Target, a rubrerythrin diiron-binding domain-containing protein from a Chloroflexota bacterium: MQEDQGSGTSGATDSPVDDATYNLLQALTSKLEAIEAYQMYAEDDDEGIFEELAQDERRHAERLYDALRRRLGSAQ

Starting design, a 72-residue minibinder: SETEELLEGAVDLASIEVSQLVEERAPESAENARLLAEAQDLIDEIRASDSSSEALRILHMVLDNIRKVLRN

The site lay along the target's helices. Binder helix 1 ran across a largely nonpolar strip that included target I35, L32, L28, L25, Y65, L68 and L72, and reached a loop at target S15 and V17. Binder helix 3 followed a more polar edge, from target E36 and E33 past T29 to Y22. All structures and binding effects described here were computed, not measured, and may be mistaken. Target residues are labelled as such; all others belong to the binder.

The first step was T3→P/H60→R. T3 had rested against target I35, while H60 had touched target T29 and hydrogen-bonded to target E33. The binder with both mutations was a stronger predicted hit than the start and became the working design. P3 added contact with target R58, and the S1 backbone bonded to target E62. R60 formed a salt bridge with target E33 and hydrogen bonds to target Q26 and S30, although helix 1 let go of target V17. A long, positive side chain probably suited the polar edge, but neither mutation was tested alone.

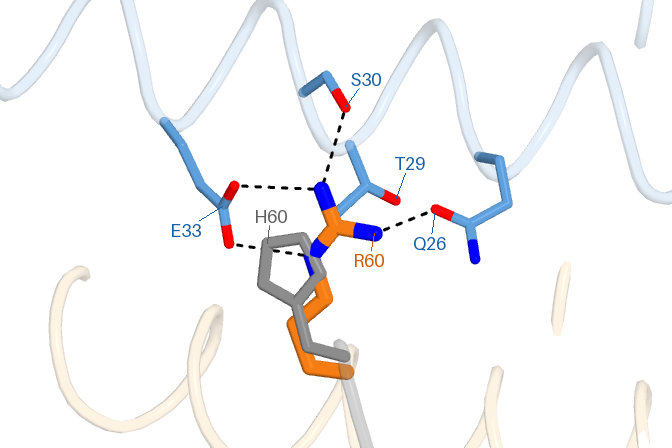
H60→R beside target Q26, T29, S30 and E33, with the old side chain gray, the new one orange and target residues blue. In every panel, a dashed line is a polar contact in that particular model; the discussion ignores those that don't recur across predictions.

Next came L6→Q/E17→L in helix 1, where L6 had lain against target E62 and Y65, and E17 against target T21. Placed in the working design, the pair shifted predicted binding unfavorably and was dropped. Q6 turned to target L32 and the backbone of target R58, while L17 met target V17 and L72. Losing leucine's cover of target Y65 may have outweighed the new contacts.

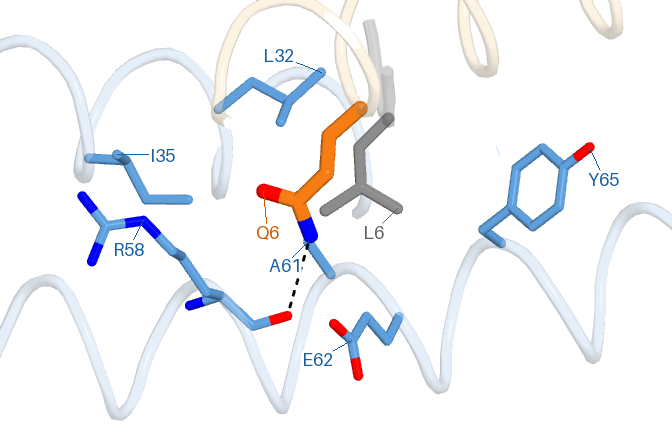
L6→Q among target L32, R58, E62 and Y65.

P3→V/I16→S replaced the proline touching target I35 and R58 and the isoleucine touching target L72. This binder was expected to bind far less avidly than the working design. V3 kept only target I35, and S16 hydrogen-bonded to target Q76. Lost nonpolar contact at position 16 and an altered start to helix 1 could both have contributed.

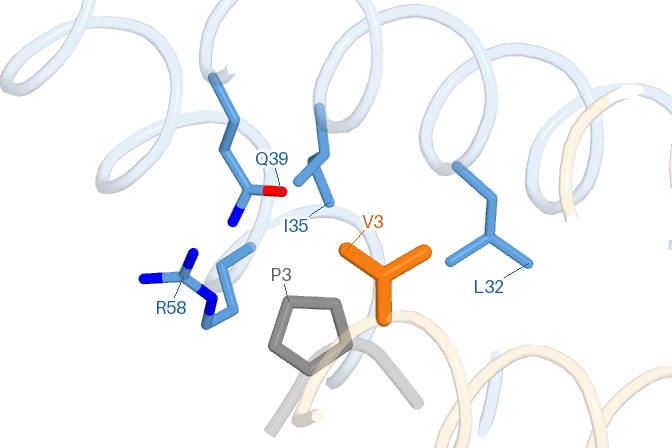
P3→V near target L32, I35, Q39 and R58.

L70→I changed a residue at the end of helix 3 that sat against target D18 and Y22. Carrying it, the binder was predicted to bind like the working design, which stayed unchanged. I70 met the same two residues, suggesting that this spot accepted either branching pattern.

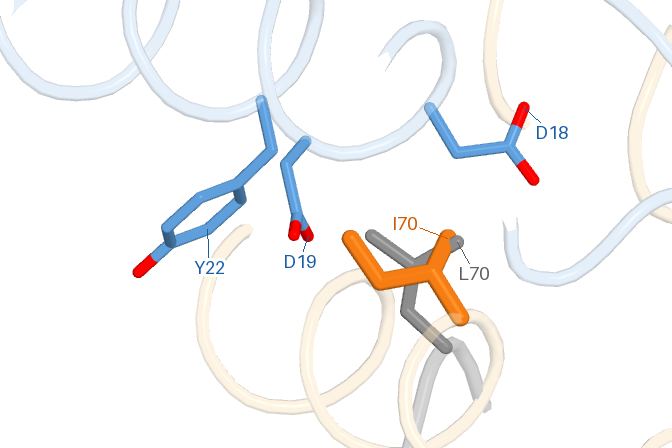
L70→I beside target D18, D19 and Y22.

A10→Q/L63→H altered the middle of the interface, where A10 had touched target L28 and L63 had covered target L25, Q26 and T29. The variant was expected to bind much more weakly than the working design. Both new side chains kept those neighbors and hydrogen-bonded to target T29, and Q10 also bonded to the backbone of target L25. Burying two polar groups probably cost more than these bonds returned.

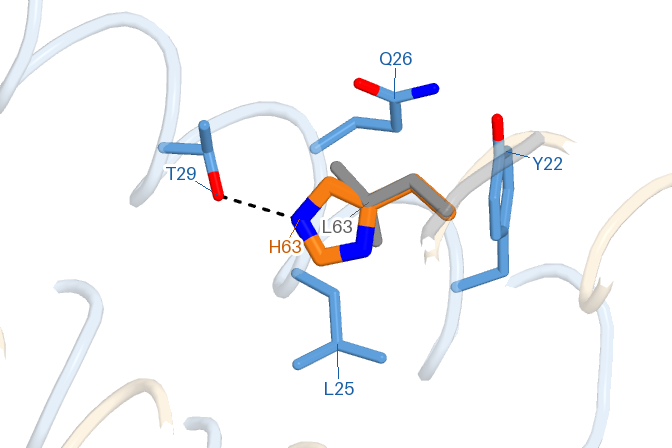
L63→H against target Y22, L25, Q26 and T29.

In P3→I/N72→Y, the proline had contacted target I35 and R58, whereas the terminal N72 had no lasting partner. The resulting binder was a weaker predicted hit than the working design. Y72 found no steady partner either, I3 retained only target I35, and the bonds from S1 to target E62 and S52 to target E36 disappeared. Like valine, a β-branched isoleucine may have fitted the first helical turn poorly, though an effect of Y72 could not be excluded.

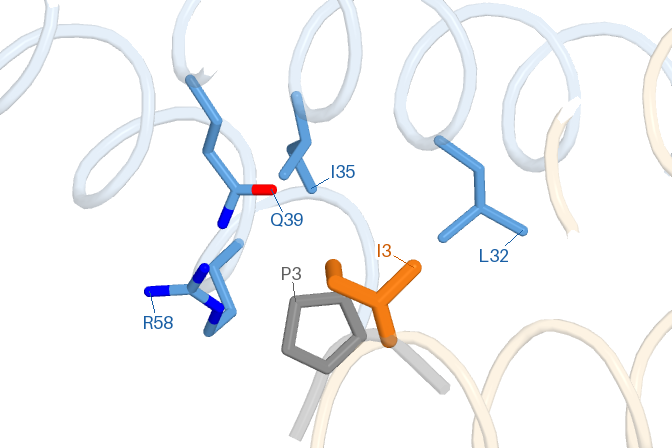
P3→I near target L32, I35, Q39 and R58.

L6→F/R60→H enlarged the leucine lying on target E62 and Y65 and reverted the arginine bonded to target Q26, S30 and E33. In the working design, these mutations moved computed binding in an unfavorable direction. F6 added target L32 and A61. H60 hydrogen-bonded to target Q26 and E33 but lacked the salt bridge and the bond to target S30. That fitted a preference for arginine, although the bulk of F6 might also have mattered.

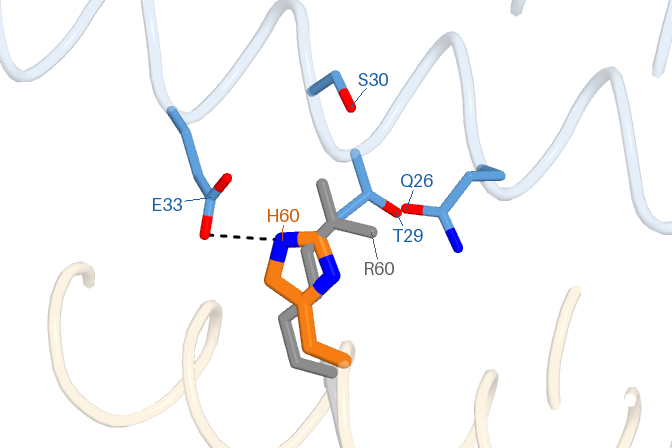
R60→H facing target Q26, T29, S30 and E33.

The step P3→S/E17→D exchanged the proline on target I35 and R58 and shortened the acid on target T21. The binder was predicted to bind about as avidly as the working design and was not adopted. S3 hydrogen-bonded to target R58, and D17 touched target V17 and L72. Serine, common at helix starts, may have stood in for proline. The bond from S1 to target E62 was lost here too, so it appeared dispensable.

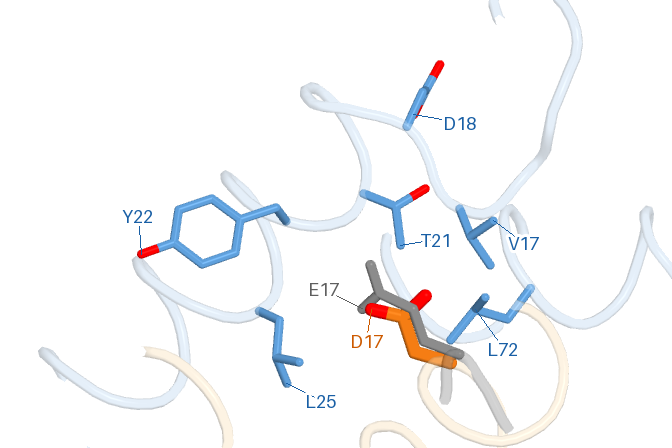
E17→D among target V17, T21, Y22 and L72.

A14→L enlarged a helix 1 alanine that only grazed target L25. With this mutation, the modelled binder bound like the working design, and alanine stayed. L14 made fuller contact with target L25, and E17 reached target L72. There seemed to be room for a larger side chain but little reward for it.

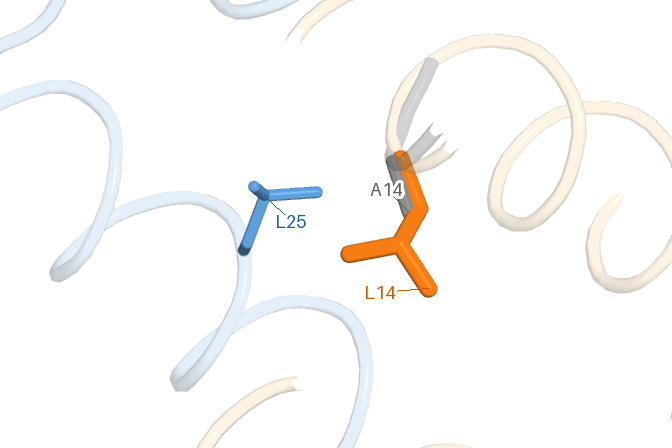
A14→L next to target L25.

L13→V/L56→F changed one leucine nestled among target Y65, L68, R69 and L72 and another, in helix 3, on target L32 and E33. Compared with the working design, the variant was expected to bind far more weakly. V13 touched only target L25 and L72. F56 extended to target E36, and S53 lost both its hydrogen bonds to that residue. The ring may have crowded this edge, and valine's shorter reach and poor helix propensity may have added to the cost.

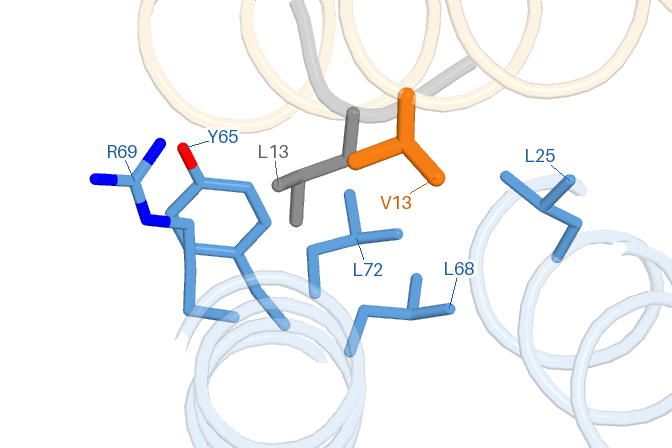
L13→V among target L25, Y65, L68, R69 and L72.

A10→V/L13→D replaced the alanine on target L28 and the same leucine among target Y65, L68, R69 and L72. This binder was a weaker computed hit than the working design. V10 still touched target L28, while D13 formed a salt bridge with target R69 and left target Y65. The charge pair probably did not repay placing a carboxylate beside two target leucines, though valine's share was unknown.

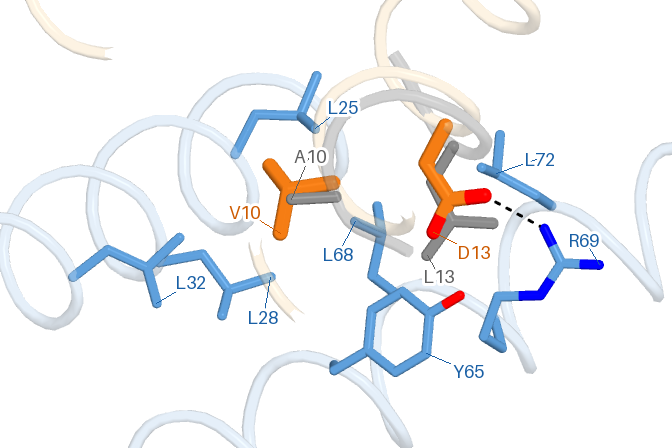
A10→V/L13→D with target L28, Y65, L68, R69 and L72.

E17→F put an aromatic ring in place of a helix 1 glutamate that touched only target T21. The mutation shifted predicted binding favorably and was carried into the working design. F17 lay against target V17, T21, Y22 and L72. Q20 and L21 regained target V17, and E24 again hydrogen-bonded to target S15. As the sole change, phenylalanine earned the credit, probably by filling a nonpolar hollow between the target's loop and helices.

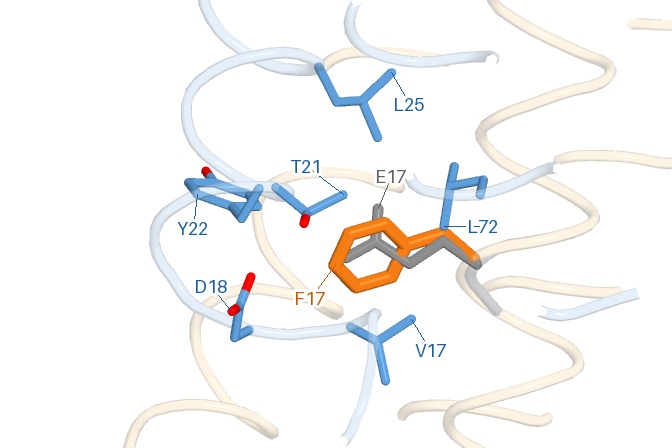
E17→F among target V17, T21, Y22 and L72.

L13→A/S53→A trimmed the leucine on target Y65, L68, R69 and L72 and the serine bonded twice to target E36. The binder was expected to bind about as avidly as the working design, now containing F17, and was not kept. A13 touched only target L68, and A53 retained the backbone bond. New contacts from I16 to target L72 and L6 to target A61 may have compensated. Side-chain size alone therefore seemed unlikely to explain the earlier results at position 13.

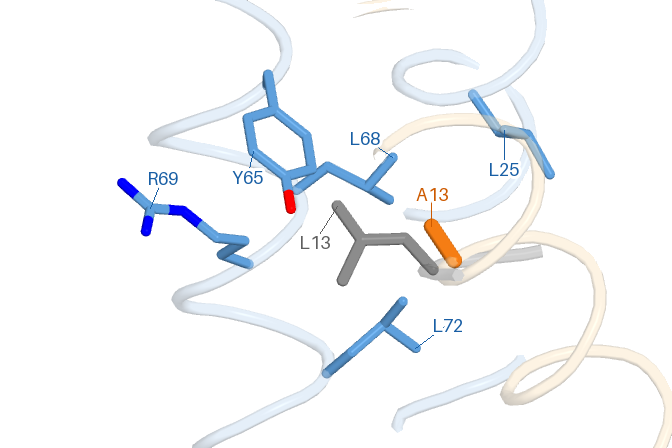
L13→A facing target Y65, L68, R69 and L72.

E24→Q removed the charge from the helix 1 residue hydrogen-bonded to target S15. Carrying it, the binder was computed to bind like the working design, which kept E24. Q24 merely brushed target D18, and F17, Q20 and L21 all lost target V17, with F17 gaining target D18. These loop contacts apparently counted for little, suggesting that the value of F17 lay more with the target's helices.

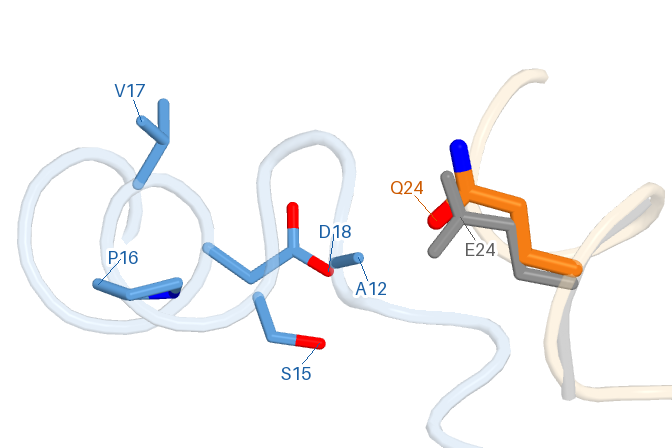
E24→Q by target S15, P16, V17 and D18.

In S1→D/L6→W, S1 had bonded through its backbone to target E62, and L6 had rested on target E62 and Y65. The variant was expected to bind more weakly than the working design. D1 had no stable contact. W6 spread over target L32, R58, A61, E62 and Y65, while S52 and the S53 backbone lost their bonds to target E36. The large ring may have displaced the binder, or target E62 may have repelled the aspartate.

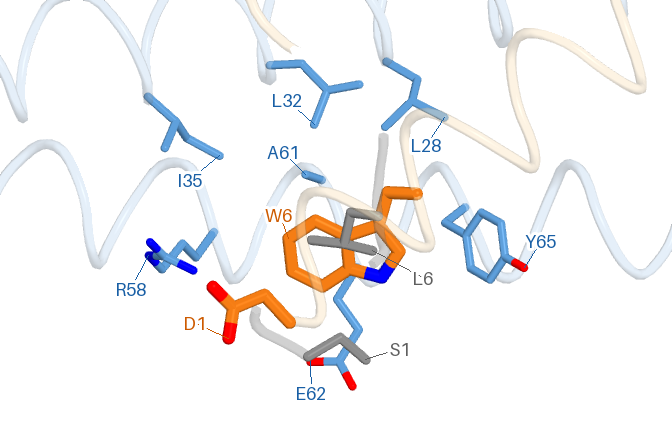
S1→D/L6→W near target L32, R58, A61, E62 and Y65.

S53→A was then made alone, at the helix 3 serine whose side chain and backbone both bonded to target E36. The binder was a predicted hit comparable to the working design, and serine remained. A53 scarcely reached target E36, so those bonds appeared optional, and their loss alone was unlikely to explain the outcome of L13→V/L56→F.

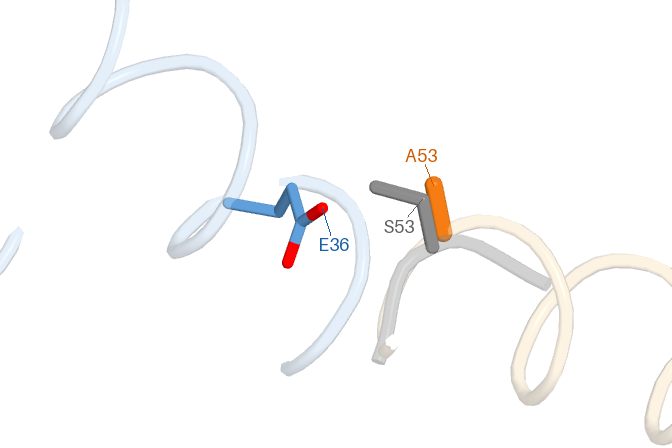
S53→A beside target E36.

F17→Y added a hydroxyl to the ring seated among target V17, T21, Y22 and L72. Placed in the working design, it left predicted binding about where it was and was not retained. Y17 kept all four contacts and hydrogen-bonded to the backbone of target D18. The ring probably did the useful work, with the new bond roughly paying for the hydroxyl's removal from water.

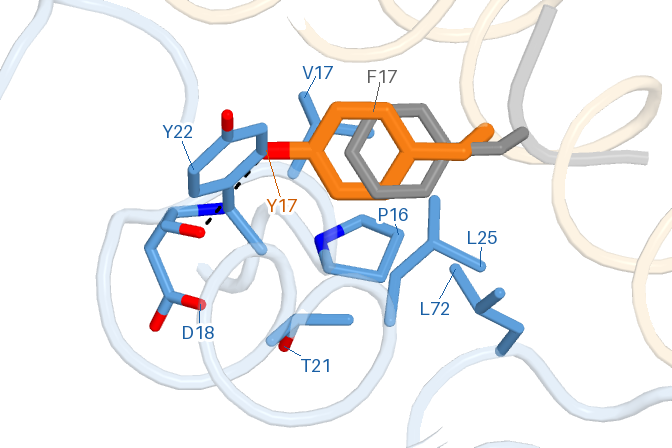
F17→Y among target V17, D18, T21, Y22 and L72.

The best design overall carried T3→P/E17→F/H60→R, had a confidently modelled interface and was predicted to bind far better than the start: SEPEELLEGAVDLASIFVSQLVEERAPESAENARLLAEAQDLIDEIRASDSSSEALRILRMVLDNIRKVLRN

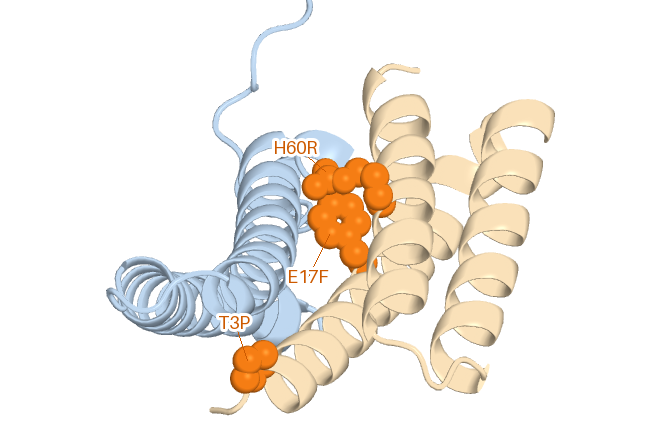
The final complex, with the target pale blue, the binder pale orange and side chains that differ from the start as orange spheres.

Taken together, the predictions favored a nonpolar core with a polar edge. L6, L7, A10, L56 and L63 covered the surface around target L25, L28, L32 and Y65, while I66, R67 and L70 gathered around target Y22. The clearest preference was for an aromatic ring at position 17, either phenylalanine or tyrosine, against target T21, Y22 and L72. Paired mutations also pointed to arginine at 60, opposite target E33, and to proline or serine at 3 over a β-branched residue. Alanine at 13 or 53, leucine at 14, glutamine at 24 and isoleucine at 70 were tolerated without predicted gain.

The predictions disfavored designs with polar groups at core positions 6, 10, 13 and 63, large rings at 6 or 56, valine at 13, serine at 16 or aspartate at 1, although each was seen only alongside a second mutation. They favored keeping the core aliphatic and placing charge along its edge, since extra hydrogen bonds or a salt bridge within the core did not bring better predicted binding.